# Engineering a nanobody against a CBS-domain protein

The target is a putative transcriptional regulator from Nocardioidaceae that contains C-terminal CBS domains. The sequence used here may cover only part of the protein.

Target sequence: MDTENLSSAAPVRVRDIMSPQPVTVRADAPLATVARLLARHAITAVPVVDDHGRVVGVLSEADVLRHDRMGDPAMAVMGTVVALVHPETELAELRRILGTTLVKSVPVVDAADHVVGMVSRSDVVRDLVGHEAGDGPAVEQ

Starting nanobody: QLQLVESGGGLVQAGGSMRLSCAASRNITKFAMGWHRQAPGKQRELVAKIIYDATYYADSVKGRFTISRDNTKNTVYLQMNSLKVEDTAVYYCAANTFFSEDPYWGQGTQVTVSS

Modelled complex:
Amino acid sequence: MDTENLSSAAPVRVRDIMSPQPVTVRADAPLATVARLLARHAITAVPVVDDHGRVVGVLSEADVLRHDRMGDPAMAVMGTVVALVHPETELAELRRILGTTLVKSVPVVDAADHVVGMVSRSDVVRDLVGHEAGDGPAVEQ
Amino acid sequence: QLQLVESGGGLVQAGGSMRLSCAASRNITKFAMGWHRQAPGKQRELVAKIIYDATYYADSVKGRFTISRDNTKNTVYLQMNSLKVEDTAVYYCAANTFFSEDPYWGQGTQVTVSS
């Protein structure tokens, strides 16, 4: 995998840079619970899921700070999910989504919309810096 | 695009029940579906919404109203029990995709609760 994989035809996929098995919250979770989870895990956003683990929204630190009632359920407060990606999504497509939607993080879902990961602008920037600094031209998209 | 048509509204006595339906022109499985209402002189307010199996209800209707959907019939329902005069309003069906902030709206159906 390391130095022997010089193919430029194998582009970076979301699964290569995402945070797998992310912390999630249930749609009925109180905002106070969400705030505690964000702090405990040192994360800035968390996917909101239904009883089957399917994505229904995303809740961020900004959403928490904007809202006064900490007893309200996540579903009342959460932002609309404006983008979803899959593990197989190419990095180039993820960059387009992040660049055009102004979202900072995107849930990664399987074909049935179950949350399997989370990927952020920071993940993409970290990959771009590592790609330019450490990799040869043959692995660039 | 997507058309939504509400039905089932009408006149009902306080304490009664009513079921609203919202027929969609295409498959709604990946839509966030909701019911809003607008009483005379008031702003439109969210009553209930459903995304997959996750539901939300406004405090004023919690325990009395149930939102559900049948994706095979492209239909969303609002079961309204223990109706009160203050539930009198035009009820609107709404639909969002996960990729848009702008909902599709139905034309509304009048619900009138008499004492």

The site on the target combines a hydrophobic surface, including Val56, Met75, Val81, Ala83 and Leu84, with charged loops carrying Asp50, Asp51, Arg54 and Asp113. Numbering is sequential along each chain rather than by an antibody scheme, and residues below belong to the binder unless assigned to the target. All structures and binding effects come from computation, not from measurement. The starting nanobody is the first running best.

## I51F/Y52R/D53T

In CDR2, Ile51 rests against target Val56 and Met75. Tyr52 lies against target Arg54 and hydrogen-bonds to target Asp113, while Asp53 forms a salt bridge with the same arginine. In the prediction, I51F/Y52R/D53T seems to diminish affinity greatly. No reliable pose emerges, although repulsion between Arg52 and target Arg54 is one plausible cause.

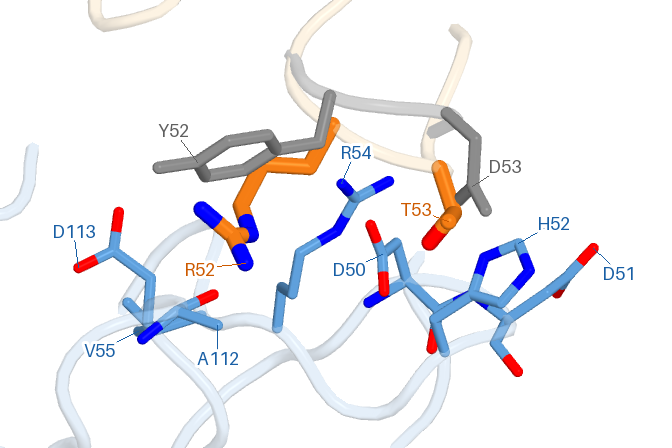
Y52R and D53T overlaid on the earlier pose near target Asp50, Arg54 and Asp113, with old side chains gray, new ones orange and target residues blue. The close-ups each come from a single predicted structure, whose polar contacts are dashed; some don't hold up in repeat predictions, and the text doesn't count them.

## I50E/D53K/F99M

Ile50 grazes target Met75, Asp53 pairs with target Arg54, and Phe99 in CDR3 covers target Val82 and Ala83. The binder is changed by I50E/D53K/F99M, and what follows for predicted binding is severe impairment. The complex is too uncertain to interpret, but a charge at the formerly hydrophobic position 50 may unsettle CDR2.

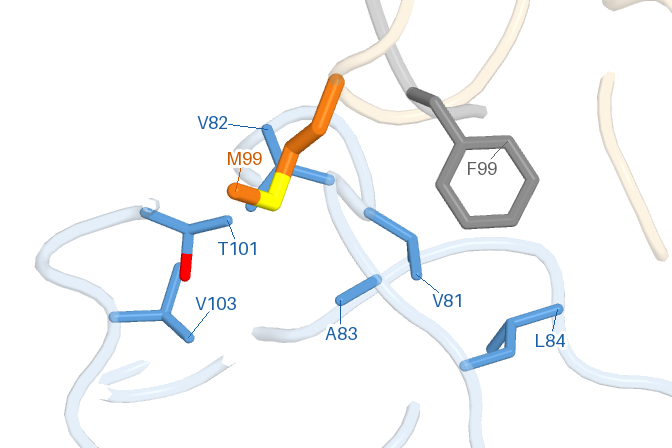
F99M overlaid on the earlier pose beside target Val82, Ala83 and Leu84.

## I51L/Y52R

This mutant alters the contacts of Ile51 with target Val56 and Met75, and of Tyr52 with target Arg54 and Asp113. Set against the running best, the I51L/Y52R variant is predicted to be a much weaker binder. It has no dependable placement. Because leucine is a conservative replacement, suspicion falls mainly on Y52R.

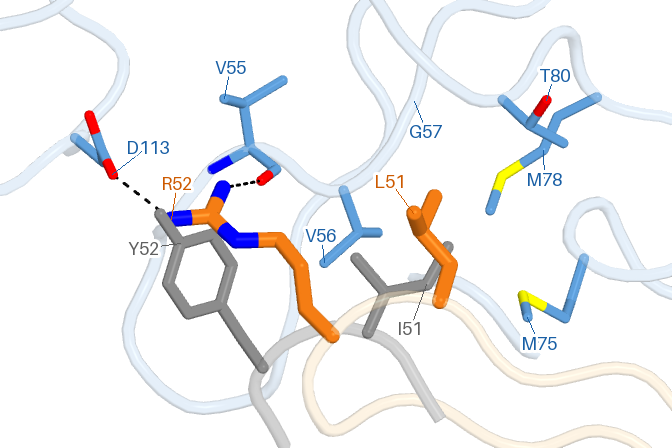
I51L and Y52R near target Val56, Met75 and Asp113.

## I51R/Y52S/Y56M

Ile51 and Tyr52 span the target from Met75 to Asp113, and Tyr56, also in CDR2, lies on target Pro73, Met75 and Ala76. The binder bearing I51R/Y52S/Y56M is expected to stick far worse than the running best. Its contacts cannot be assigned. Removing aromatic rings while putting a charge against nonpolar side chains probably undermines packing.

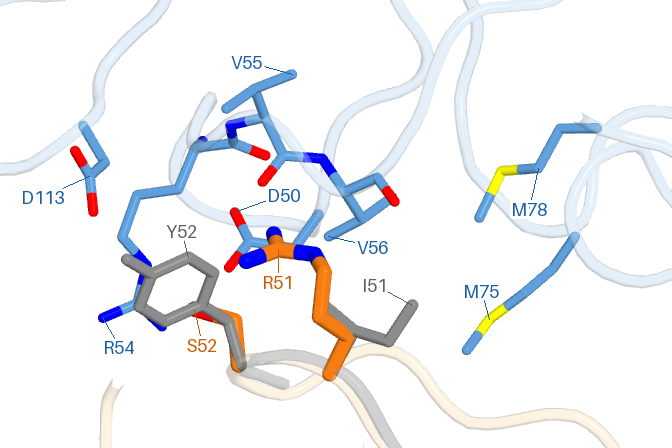
I51R and Y52S overlaid on the earlier pose near target Arg54, Val56 and Met75.

## I51W/F99M

Ile51 meets target Val56 and Met75, while Phe99 meets target Val82 and Ala83. I51W/F99M seems to diminish computed affinity sharply, leaving no well-defined complex. Both positions stay hydrophobic, so shape may be the difficulty, with tryptophan perhaps too large for position 51.

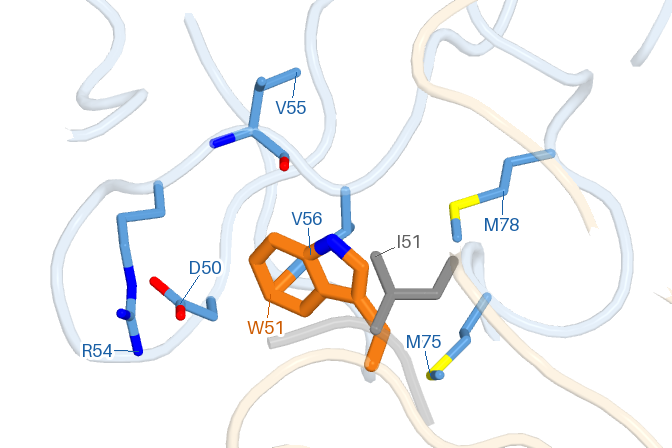
I51W beside target Val56, Met75 and Met78.

## K30R/D53T/T97S

Lys30 in CDR1 forms a salt bridge with target Asp113, and Thr97 in CDR3 brushes target Thr80. Asp53 bonds with target His52 and Arg54 but also sits near target Asp50 and Asp51. The binder is changed by K30R/D53T/T97S, and the predicted result is enhanced binding. This mutant becomes the running best.

Arg30 keeps the salt bridge, Thr53 hydrogen-bonds to target Asp50, and Tyr52 gains packing against that aspartate. Relief of like-charge repulsion plausibly outweighs the bonds lost with Asp53, although no substitution is tested alone.

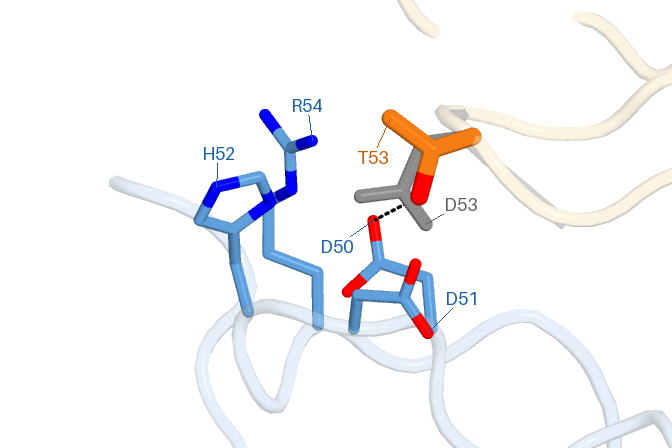
D53T beside target Asp50, Asp51, His52 and Arg54.

## Y56K/S97L/F99W

In the running best, Tyr56 rests on target Met75 and Ala76, Ser97 skims target Thr80, and Phe99 covers target Ala83 and Leu84. The Y56K/S97L/F99W variant is modelled as a far weaker binder, with no settled orientation. Either a charge on the nonpolar helix surface or added bulk in CDR3 could be responsible.

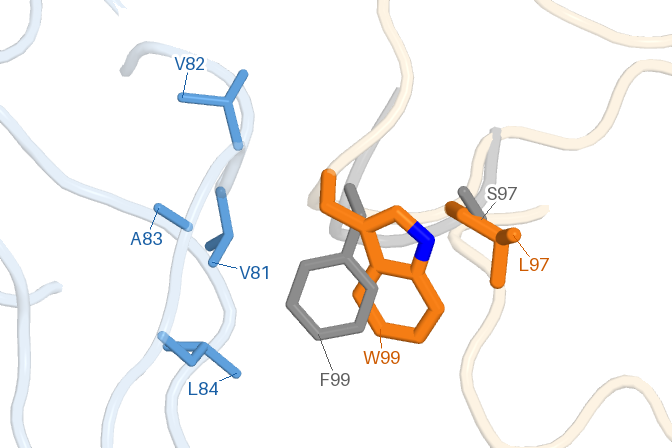
S97L and F99W overlaid on the earlier pose along target Val81 to Leu84.

## S97Y/F98V

Ser97 only just reaches target Thr80, whereas Phe98 presses against target Val81 and Leu84. The binder bearing S97Y/F98V is predicted to stick less well than the running best. Tyr97 finds no steady partner, and Val98 retains target Val81 but not Leu84. Valine may be too short to fill this space.

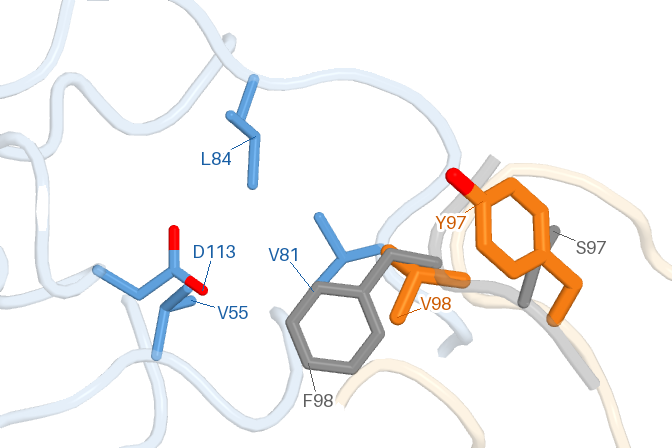
S97Y and F98V with target Val55, Val81 and Leu84.

## Y52R/F98L

Tyr52 now nestles among target Asp50, Arg54, Val56 and Asp113, hydrogen-bonding to the last, and Phe98 contacts target Val81 and Leu84. Y52R/F98L seems to diminish predicted affinity severely. No trustworthy pose results. Y52R is common to this and earlier large losses, which suggests that arginine cannot stand in for the tyrosine.

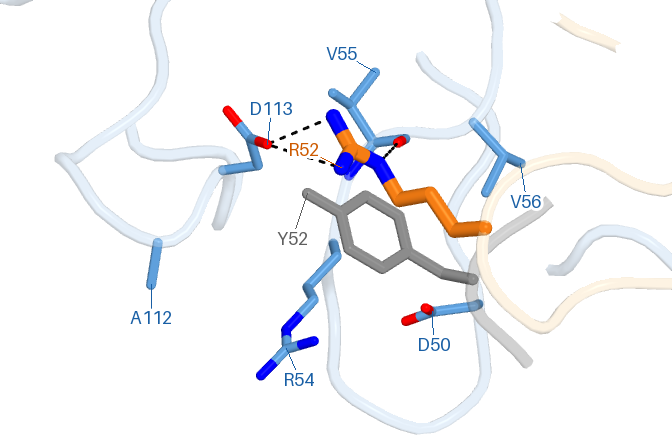
Y52R among target Asp50, Arg54, Val56 and Asp113.

## R30Y/S97D/F99W

Arg30 pairs with target Asp113, Ser97 grazes target Thr80, and Phe99 lies over target Ala83 and Leu84. The binder is changed by R30Y/S97D/F99W, and computed binding is heavily impaired. The new contacts are unresolved, but tyrosine cannot form the salt bridge, and tryptophan may again crowd position 99.

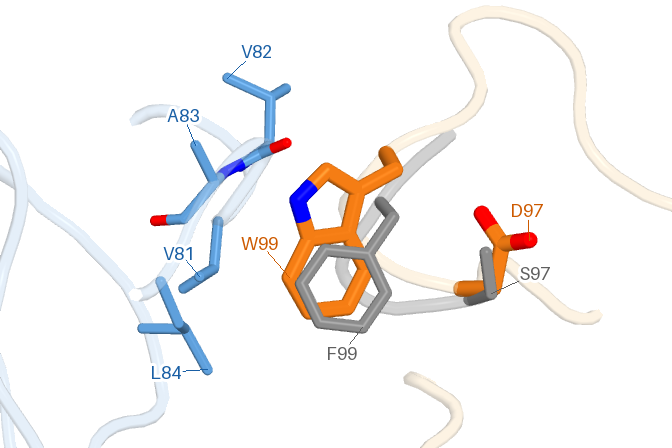
S97D and F99W overlaid on the earlier pose near target Val81 to Leu84.

## F98L/F99L

Together, Phe98 and Phe99 cover target Val81, Ala83 and Leu84. The F98L/F99L variant, set against the running best, is a stronger binder in the prediction, and both substitutions are carried forward.

Leu99 preserves the packing on target Ala83 and Leu84, while Leu98 makes only light contact with target Val55, Thr80, Val81 and Asp113. These contacts do not explain the gain, though leucines may fit more easily than adjacent rigid rings. The tolerance of Leu98 here also points to Y52R as the problem in Y52R/F98L.

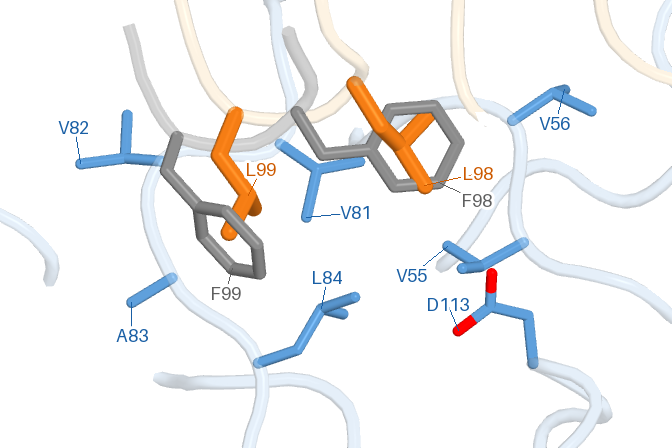
F98L and F99L beside target Val81, Ala83 and Leu84.

## T29D/A32Y/S100G

Thr29 and Ala32 in CDR1 have no lasting contact with the target, and Ser100 in CDR3 brushes target Thr80. The binder bearing T29D/A32Y/S100G is expected to stick worse than the running best.

Tyr32 lies against target Val56 and Thr80 and hydrogen-bonds to the backbone of target Val56 and Val81. Gly100 forms a backbone hydrogen bond with target Val81, and Leu98 reaches target Leu84. However, Ile51 loses target Met75, Tyr52 loses target Val56, and Thr53 loses its backbone bond to target Asp50. The loosening of CDR2 may outweigh the gains.

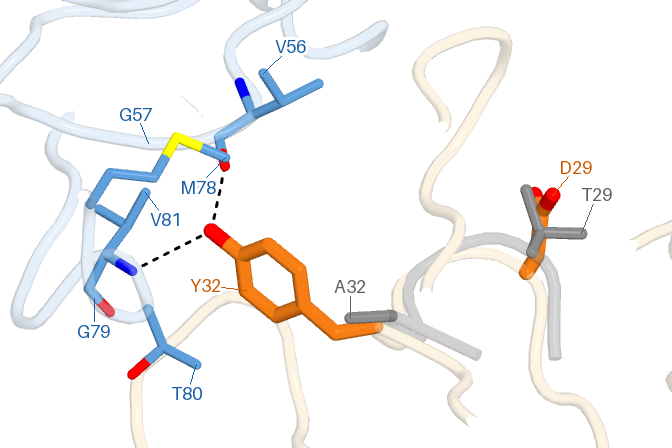
T29D and A32Y with target Val56, Thr80 and Val81.

## E101S/D102P

Farther along CDR3, Glu101 leans on target Thr80, while Asp102 has no steady target partner. E101S/D102P seems to diminish modelled affinity greatly, and the binder cannot be placed reliably. Proline restricts the backbone and may distort the loop, though losing the glutamate contact could also matter.

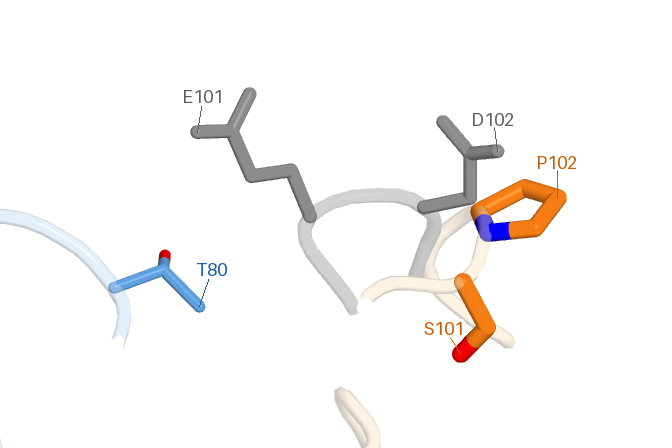
E101S and D102P overlaid on the earlier pose near target Thr80.

## T29D/A32Y/P103V

Thr29, Ala32 and the CDR3 residue Pro103 all lack steady target contacts. The binder is changed by T29D/A32Y/P103V, and what follows is a large predicted impairment.

Of the new residues, only Tyr32 engages the target, at Thr80. Thr53 loses backbone-mediated hydrogen bonds with target Asp50 and Asp51, and Ala54 leaves target Val56. CDR2 again loosens, suggesting that residues outside the interface can influence how the binder sits.

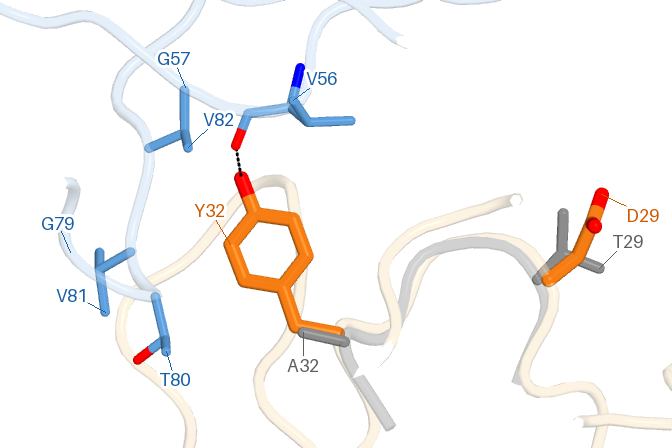
T29D and A32Y with target Val56, Gly79 and Thr80.

## R30D/L98G/L99Y

Arg30 bridges to target Asp113, Leu98 sits loosely near target Val81, and Leu99 rests on target Ala83 and Leu84. The R30D/L98G/L99Y variant is computed to be a much weaker binder than the running best. No clear binding mode remains. Asp30 probably repels target Asp113, and glycine offers no side chain for hydrophobic packing.

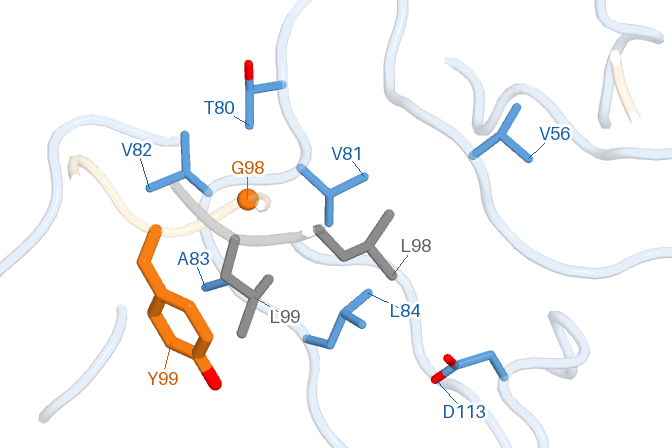
L98G and L99Y overlaid on the earlier pose near target Val81, Ala83 and Leu84.

## R30H/T55N/S100L

Arg30 pairs with target Asp113, while Thr55 in CDR2 and Ser100 make glancing contact with target Met75 and Thr80, respectively. The binder bearing R30H/T55N/S100L is predicted to stick far worse than the running best. Its pose is uncertain. Histidine, mostly uncharged at neutral pH, probably forfeits the salt bridge, but the other substitutions may contribute.

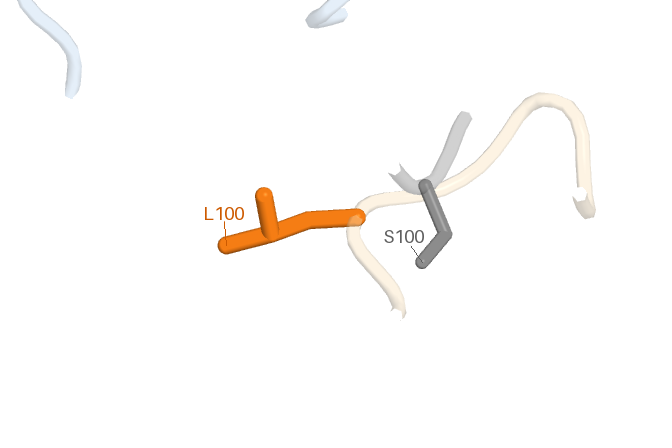
S100L overlaid on the earlier pose, with no target residue close enough to be drawn.

## A32Y/N96Q/S100G

Ala32 and the CDR3 residue Asn96 have no steady hold on the target, and Ser100 skims target Thr80. A32Y/N96Q/S100G seems to enhance predicted affinity, and this mutant becomes the running best.

Tyr32 settles against target Val56 and Thr80 and hydrogen-bonds to the backbone of that valine. Gln96 and Gly100 touch the target only lightly. Leu98 gains packing with target Val56 and a backbone-to-backbone hydrogen bond with target Val81. Thr53 now contacts target Asp51 closely, although Ile51 loses target Met75.

T29D/A32Y/S100G fares worse from the same parent, so the difference lies in keeping Thr29, adding Gln96, or both. Either may help Tyr32 fit with less disturbance to CDR2.

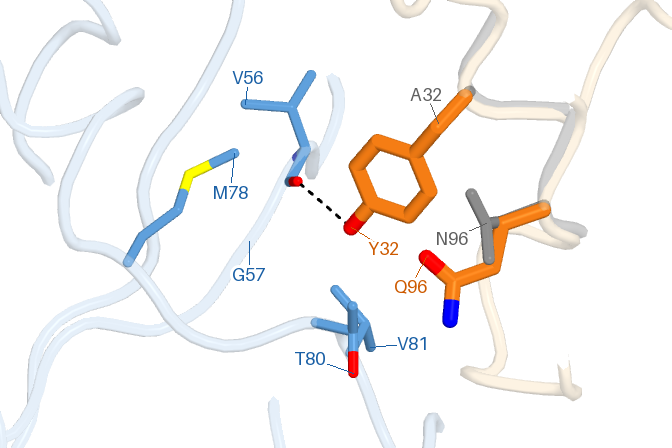
A32Y and N96Q near target Val56, Thr80 and Val81.

## K49E/I51W/L99M

Lys49 in CDR2 lies against target Met75 and hydrogen-bonds to its backbone. Ile51 contacts target Val56, and Leu99 covers target Ala83 and Leu84. The binder is changed by K49E/I51W/L99M, and predicted binding falls steeply. No credible complex emerges. Glutamate cannot donate the hydrogen bond that lysine does, but I51W/F99M suggests that Trp51 with Met99 could cause the loss even without it.

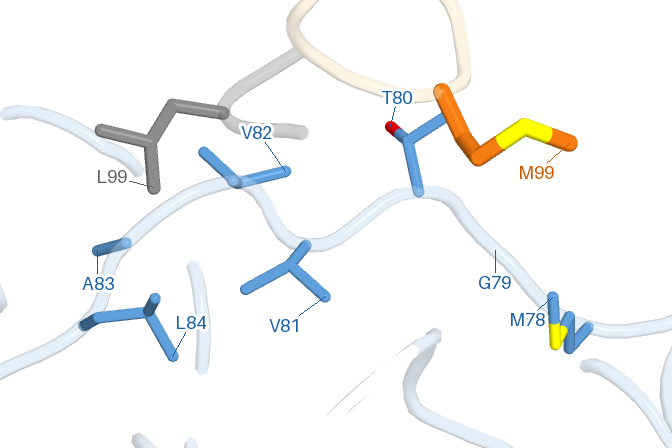
L99M overlaid on the earlier pose beside target Val82, Ala83 and Leu84.

## The resulting design and what the target wants

The overall best design carries K30R/A32Y/D53T/N96Q/T97S/F98L/F99L/S100G. It is predicted to bind far better than the starting nanobody, and its interface is modelled with confidence.

Final sequence: QLQLVESGGGLVQAGGSMRLSCAASRNITRFYMGWHRQAPGKQRELVAKIIYTATYYADSVKGRFTISRDNTKNTVYLQMNSLKVEDTAVYYCAAQSLLGEDPYWGQGTQVTVSS

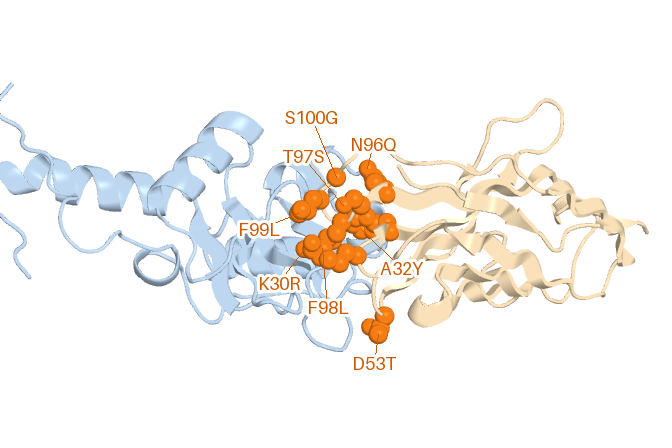
The final complex, with the target pale blue, the binder pale orange and side chains that differ from the start as orange spheres.

At the target's charged loops, the predictions favor a positive residue at binder position 30 and tyrosine at 52, both engaging target Asp113. At position 53 they favor a neutral hydrogen-bonding residue such as threonine, facing target Asp50 and Asp51.

On the hydrophobic surface, they favor keeping Lys49, Ile51, Ala54 and Tyr56 around target Val56 and Met75, with leucines at 98 and 99 along target Val81 to Leu84. Tyr32 adds packing and a hydrogen bond to the target backbone, but is favored only in the combination with Thr29, Gln96 and Gly100.

The predictions disfavor mutants that replace Ile51 or Tyr52, remove the positive charge at 30, place aspartate at 29, or put tryptophan, tyrosine or methionine at 99. Because every mutant combines substitutions, these preferences remain inferences about each position in its context.